# Mutating a nanobody against a Bacillaceae TnpV protein

Target, a TnpV protein from Bacillaceae (possibly a single domain of it): MVDYTMKEDGNLYPDIVNQNTSPLGTFGKQAMTYLQENNPLKFQEMKLQGNLMEKLQEIDNLAKEKVIMLMKELEEKNPISKTEDTLLKTKHKNQLKMQAEEIVMKEYVLPTIQ

Starting binder, a 119-residue nanobody: EVQLQESGGGLVQAGGSLRLSCAASGRTFSIIAMGWFRQAPGKEREFVAEILLRGGFTYYADSVKGRFTISRDNAKNTVYLQMNSLKPEDTAVYYCAALVSGRIFEPYWGQGTQVTVSS

Structure prediction before any mutation:
Amino acid sequence: MVDYTMKEDGNLYPDIVNQNTSPLGTFGKQAMTYLQENNPLKFQEMKLQGNLMEKLQEIDNLAKEKVIMLMKELEEKNPISKTEDTLLKTKHKNQLKMQAEEIVMKEYVLPTIQ
Amino acid sequence: EVQLQESGGGLVQAGGSLRLSCAASGRTFSIIAMGWFRQAPGKEREFVAEILLRGGFTYYADSVKGRFTISRDNAKNTVYLQMNSLKPEDTAVYYCAALVSGRIFEPYWGQGTQVTVSS
């Protein structure tokens, strides 16, 4: 049961104790805060099991992958206008990225940690 | 718990189409996403497509984008994978997966359905 293709997708699992000792990215931090505030018993359970940080890092990595995939979809549906204005192009891309991050947080990350 | 049943696999010639279905049963109210993965012989299982059930947003692997479409039946916990313009490289066992609330990174899996695309 453990084989685990989901694991294989992002689970170059850490046969290396790597640099990633710090931190969580934005998704992992938000997930941790949400869990502490909204389900403290589950938060304590995960701490006692010794896997809290690993699970939060996994959330971070998977969420980043989902944002990348969703950005591709959003950019296809909302192509940049025909302009050479670099600031306008950057603003458009940033707006789509914020939209993608919100969707991934609300529809993917938060439901999995309830 | 959630149970998943795939259907619709089979043999098809290159350039053809197939539609896979995955019906979910059990505690389906907790499902937040459903998707498809595939595994060809000698290769690792790879992501194909996923749909988030709340917002309906879809994601695709680059290798299938533009050719495959994931969708859901509004009245049922059933998702479909419409596979068009099939290539021999799409030959694999296709697995349905369901991600449920509160089960971080432990999706439920179907048994798989074989898709074979002949040249």

The site was largely helical, mixing hydrophobic side chains with lysines and glutamates. The nanobody met it with all three CDR loops and part of its framework. Residues are numbered sequentially along each chain, not by an antibody scheme, and all mutations were in the binder. Every structure and outcome here is a computational prediction, not an assay result.

## 1. Tyr59→Lys

Tyr59, in CDR2, lay against target Lys66, Met69 and Leu70. With lysine there, the candidate scored far below the starting design, and no reliable pose emerged. Losing the ring probably uncovered a hydrophobic patch while bringing a positive charge near target Lys66.

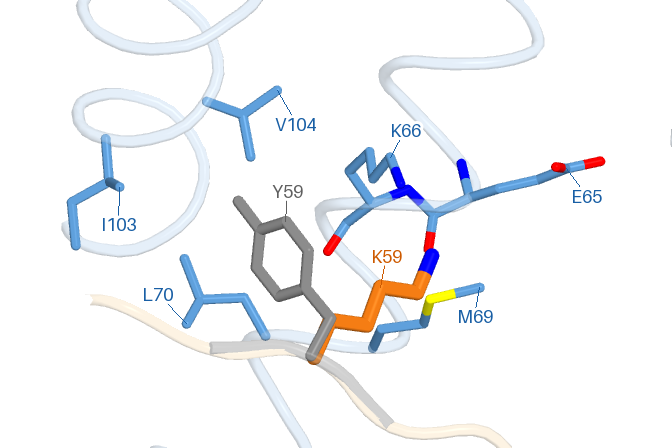
Tyr59→Lys overlaid on the earlier pose near target Lys66, Met69 and Leu70, with the old side chain gray, the new one orange and target residues blue. Here and below, any dashes link polar atoms that lie close in one sampled model; some don't hold up in repeat predictions, and the text doesn't count them.

## 2. Phe105→Leu + Pro107→Leu

In CDR3, Phe105 rested on target Lys55, Glu58, Ile59 and Leu62, while Pro107 had no lasting contact. The modelled interaction got weaker, and the binder's placement became uncertain. Either the smaller side chain at 105 or the loss of proline's backbone constraint could have been responsible.

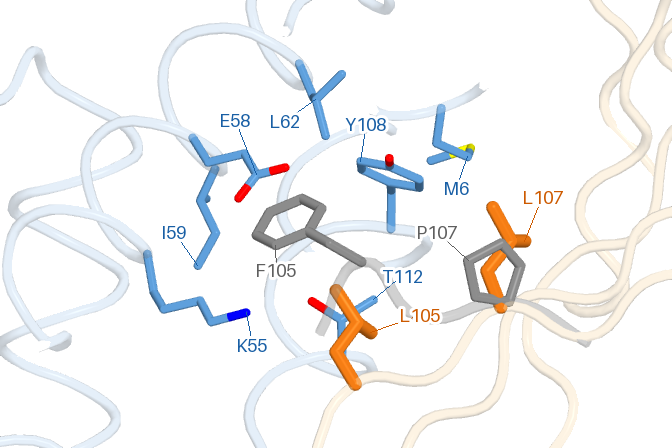
Phe105→Leu + Pro107→Leu overlaid on the earlier pose near target Glu58, Ile59 and Leu62.

## 3. Phe57→Trp

Phe57, in CDR2, touched target Ile103. The candidate was predicted to bind more tightly and became the best design so far. Trp57 kept that contact and reached target Leu70 and Leu74, while binder Phe105 picked up target Tyr108. The larger indole ring likely covered more of this hydrophobic cluster.

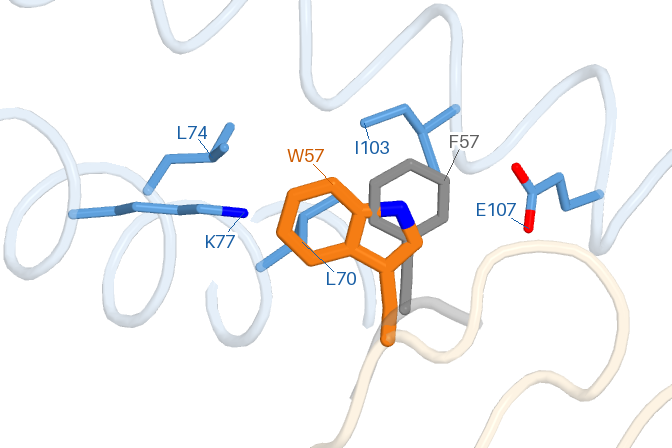
Phe57→Trp with target Leu70, Leu74 and Ile103.

## 4. Leu52→Met + Phe105→Trp

Leu52, in CDR2, only grazed target Glu107 and Tyr108. Phe105 now sat against target Glu58, Ile59, Leu62, Tyr108 and Thr112. This pair scored far below the best design so far and gave no dependable pose. Tryptophan may have crowded an already enclosed position, though the methionine's effect could not be separated.

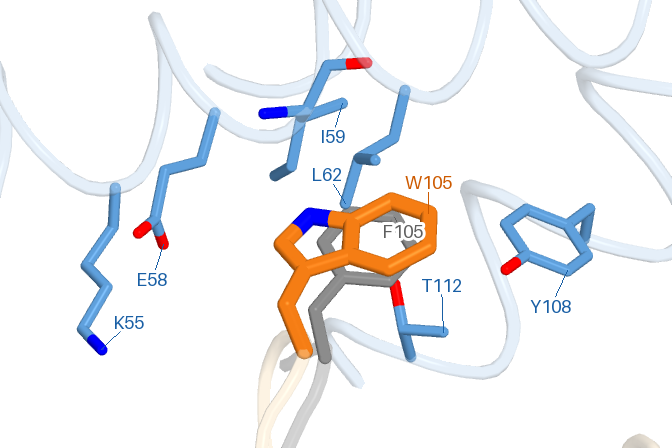
Phe105→Trp with target Ile59, Leu62 and Tyr108.

## 5. Leu52→Arg + Tyr59→Lys

Leu52 lay at the edge of target Glu107 and Tyr108, and Tyr59 covered target Met69 and Leu70. Predicted binding was much weaker, with no settled pose. Lys59 had done similar damage alone in candidate 1, so little could be learned about Arg52.

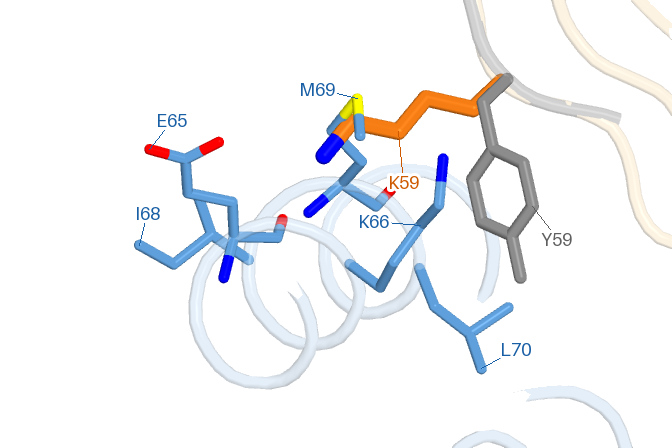
Tyr59→Lys overlaid on the earlier pose near target Lys66, Met69 and Leu70.

## 6. Glu50→Gln + Arg103→His

Glu50, in CDR2, formed a salt bridge with target Lys66. The backbone of CDR3's Arg103 hydrogen-bonded to that of target Thr112. The modelled interaction weakened sharply, and the binder could not be placed reliably. Neutral glutamine cannot form a salt bridge, making it the more obvious suspect, but histidine may also have disturbed the loop.

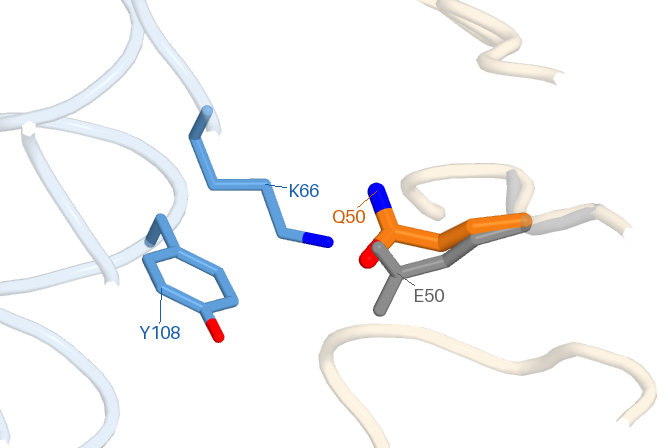
Glu50→Gln overlaid on the earlier pose near target Lys66 and Tyr108.

## 7. Gly102→Arg

Gly102, in CDR3, used its backbone to hydrogen-bond with target Lys42 and the backbones of target Pro111 and Thr112. The candidate scored below the best design so far. Arg102 leaned on target Gln114, and those bonds were gone. Binder Ile104 lost target Met46, and Phe105 traded target Tyr108 for Lys55. Glycine probably allowed a close backbone approach that arginine could not.

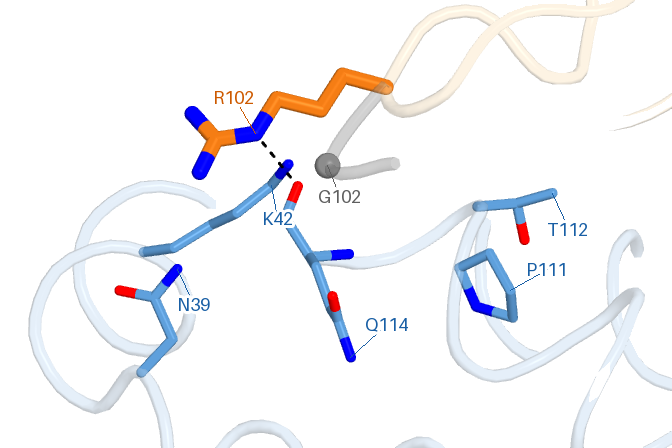
Gly102→Arg with target Lys42, Pro111, Thr112 and Gln114.

## 8. Ser101→Ala

Ser101, in CDR3, by now only brushed target Pro111, Thr112 and Gln114. Predicted binding was essentially unchanged, and serine was retained. Ala101 stayed in faint contact with target Pro111 and Gln114, suggesting that the hydroxyl contributed little.

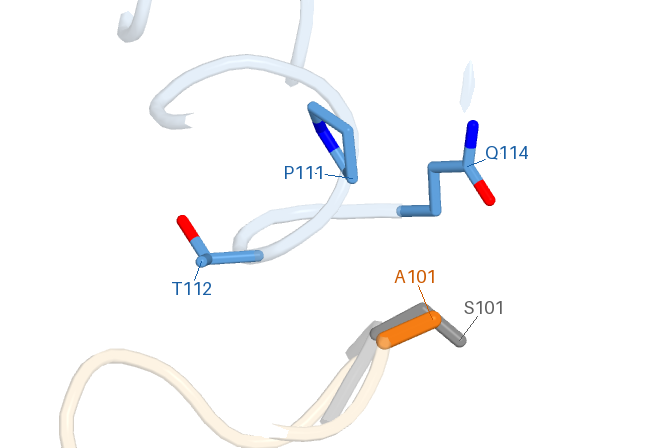
Ser101→Ala with target Pro111, Thr112 and Gln114.

## 9. Ser101→Gly

The same lightly engaged serine lost its side chain altogether. This candidate was predicted to bind far more weakly and had no trustworthy pose. Since alanine was tolerated, the likely cause was excess flexibility from a second glycine beside binder Gly102.

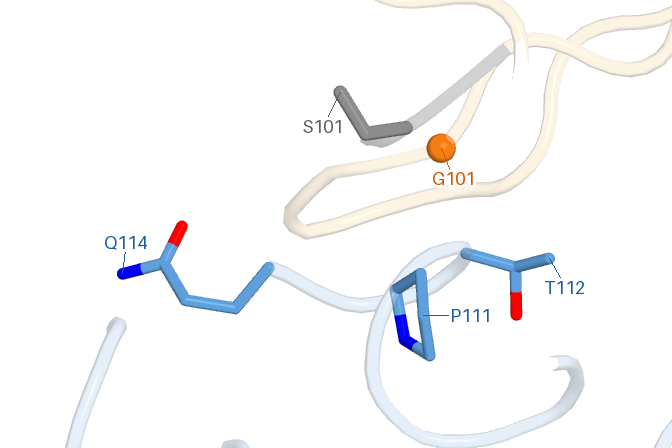
Ser101→Gly overlaid on the earlier pose near target Pro111, Thr112 and Gln114.

## 10. Ile32→Val + Leu99→Phe

Ile32, in CDR1, contacted target Pro111 and Thr112, and Leu99, in CDR3, contacted target Tyr108 and Thr112. The modelled interaction got stronger, and both mutations joined Trp57 in the best design so far.

Val32 kept target Pro111, and Phe99 kept target Tyr108. Binder Ala33, Tyr60 and Ile104 gained contacts with target Tyr108, Glu73 and Thr112, respectively. Ile104 also lost target Met46, and Phe105 lost target Leu62 and Tyr108. An aromatic ring may suit the target tyrosine, with valine making room, but neither mutation was tested alone.

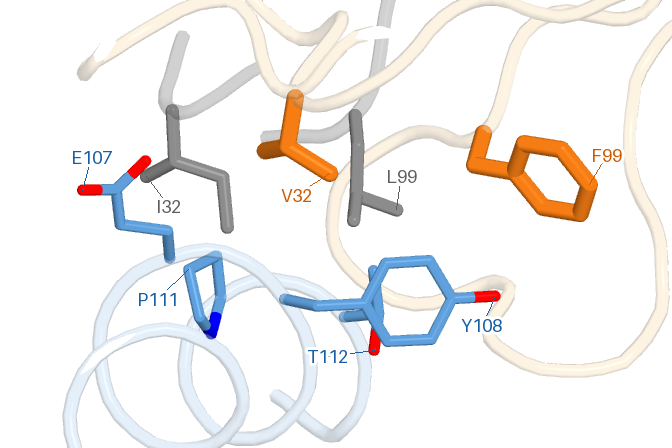
Ile32→Val + Leu99→Phe with target Tyr108, Pro111 and Thr112.

## 11. Leu52→Tyr + Arg54→Asn

In CDR2, Leu52 now pressed on target Tyr108, and Arg54 lay along target Glu107. The candidate fell far below the best design so far, without a well-defined pose. Tyrosine may have been too bulky, or asparagine too short to replace arginine beside the glutamate.

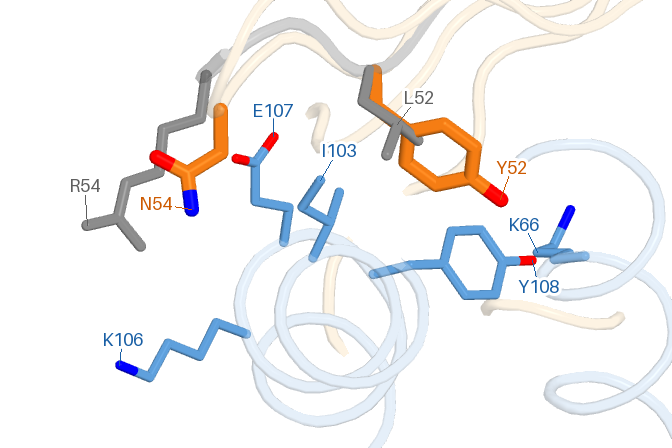
Leu52→Tyr + Arg54→Asn overlaid on the earlier pose near target Glu107 and Tyr108.

## 12. Pro107→Arg

Binder Pro107 still made no persistent contact with the target. Replacing it made the modelled interaction much weaker. Arg107 just reached target Leu62, while binder Ala33 lost target Tyr108 and Gly102 lost its backbone bond to target Thr112. These effects at a distance suggested that proline held CDR3 in shape, which would also fit candidate 2.

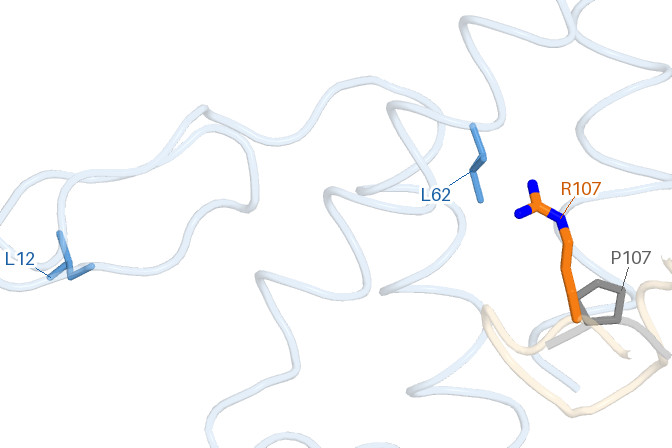
Pro107→Arg with target Leu12 and Leu62.

## 13. Ser101→Gly

This mutation recurred in the design carrying Val32 and Phe99, where Ser101 skimmed target Pro111 and Thr112. The candidate scored below the best design so far, a milder drop than in candidate 9. Gly101 lightly touched those residues and target Gln114. Binder Gly102 gained a backbone bond to Gln114, and Ala33 lost target Tyr108. The contacts did not clearly explain the drop, and flexibility remained a plausible cause.

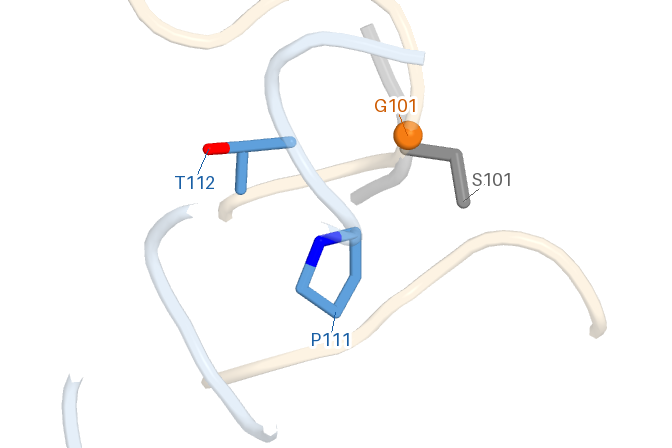
Ser101→Gly with target Pro111 and Thr112.

## 14. Arg54→Asn + Trp57→Leu

Arg54 contacted target Glu107, and Trp57 spanned target Leu70, Leu74 and Ile103. The pair was predicted to bind much more weakly, and no convincing pose was found. Leucine probably could not cover the whole cluster, although Asn54, shared with candidate 11, may also have contributed.

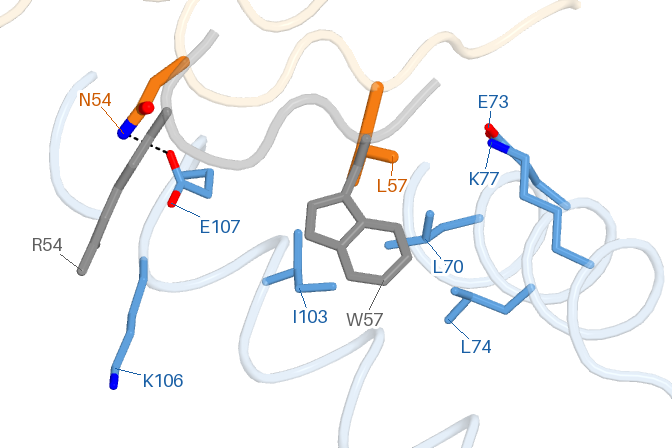
Arg54→Asn + Trp57→Leu overlaid on the earlier pose near target Leu70, Leu74, Ile103 and Glu107.

## 15. Arg54→Trp + Tyr59→Phe

Arg54 rested against target Glu107, and Tyr59 against target Met69 and Leu70. Predicted binding weakened. Trp54 kept its predecessor's contact, and Phe59 kept both of its own and added target Lys66. Binder Val32 gained target Thr112 as Ile104 lost it, and Glu50 gained packing and a hydrogen bond with target Tyr108. The added contacts did not account for the result. Losing the positive charge near Glu107, or the tyrosine hydroxyl, might have outweighed them.

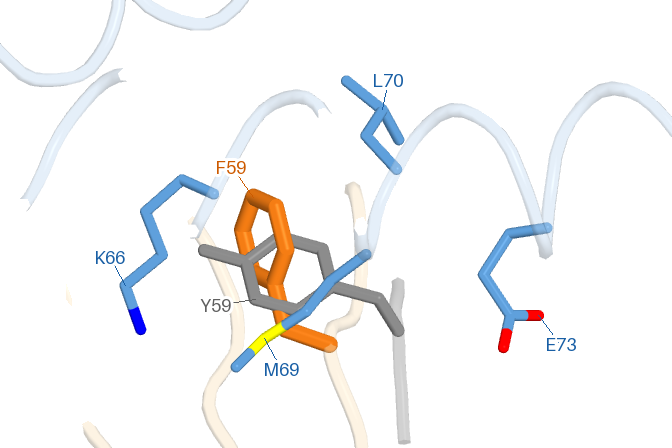
Tyr59→Phe with target Lys66, Met69 and Leu70.

## 16. Leu52→Ala + Gly55→Ala

Leu52 sat on target Tyr108, and the backbone of Gly55, also in CDR2, hydrogen-bonded to target Glu107. The candidate scored far below the best design so far, with its pose unresolved. Shortening the leucine may have left a gap, and a methyl group at 55 may have strained the loop.

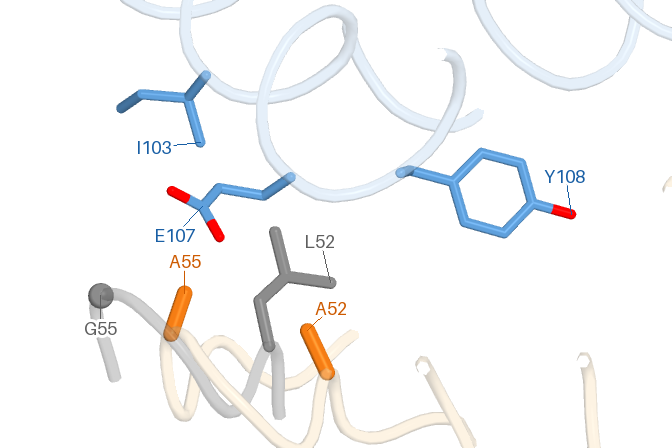
Leu52→Ala + Gly55→Ala overlaid on the earlier pose near target Ile103, Glu107 and Tyr108.

## 17. Ser101→Arg + Phe105→Val

Ser101 made only glancing contact with target Pro111 and Thr112, while Phe105 lay on target Lys55, Glu58 and Ile59. This candidate was predicted to bind more tightly, and both mutations were kept.

Arg101 packed against target Pro111, and Val105 against target Glu58, Ile59 and Leu62. Binder Ile104 gained target Met46 and Lys55 but lost its packing and backbone bond with target Thr112, and Ala33 lost target Tyr108. Arginine's long stem may have covered the proline while compact valine let CDR3 resettle. Their separate contributions were unknown.

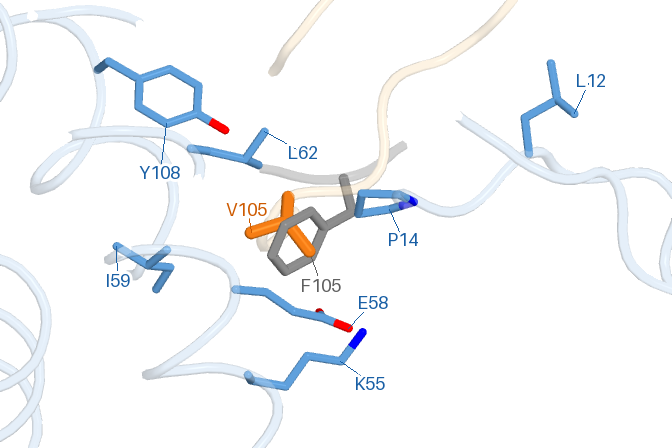
Phe105→Val with target Glu58, Ile59 and Leu62.

## The final design

Candidate 17 was the best overall, carrying Ile32→Val + Phe57→Trp + Leu99→Phe + Ser101→Arg + Phe105→Val. It scored far above the starting design, and its interface was predicted with confidence.

Final sequence: EVQLQESGGGLVQAGGSLRLSCAASGRTFSIVAMGWFRQAPGKEREFVAEILLRGGWTYYADSVKGRFTISRDNAKNTVYLQMNSLKPEDTAVYYCAAFVRGRIVEPYWGQGTQVTVSS

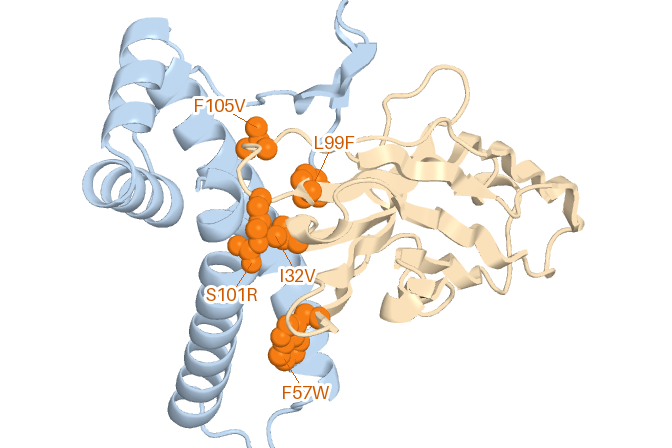
The final complex, with the target pale blue, the binder pale orange and side chains that differ from the start as orange spheres.

## What this target wants from a binder

The predictions favored aromatic cover for the target's hydrophobic patches: tryptophan at binder position 57 over Leu70, Leu74 and Ile103, and tyrosine at 59 over Met69 and Leu70. Phe99 on target Tyr108 and Val32 on target Pro111 were favored as a pair. So were Arg101 on Pro111 and the compact Val105, which joined Ile104 around target Ile59.

The favored design also matched the target's charges. Binder Glu50, Asp62 and Glu106 formed salt bridges with target Lys66, Lys72 and Lys55, respectively, and binder Lys65 with target Glu73 and Glu76. Of these binder residues, only Glu50 was mutated, and never alone.

Loop shape appeared to matter as well. The predictions favored keeping binder Gly102, whose backbone bonded to target Pro111 and Thr112, and binder Pro107, despite its lack of steady contact. They argued against lysine at 59, glycine at 101, and arginine at 102 or 107. Every candidate that altered binder Glu50, Leu52, Arg54, Gly55 or Arg103, or enlarged 105, also scored lower, but each carried two mutations, so those warnings were less certain.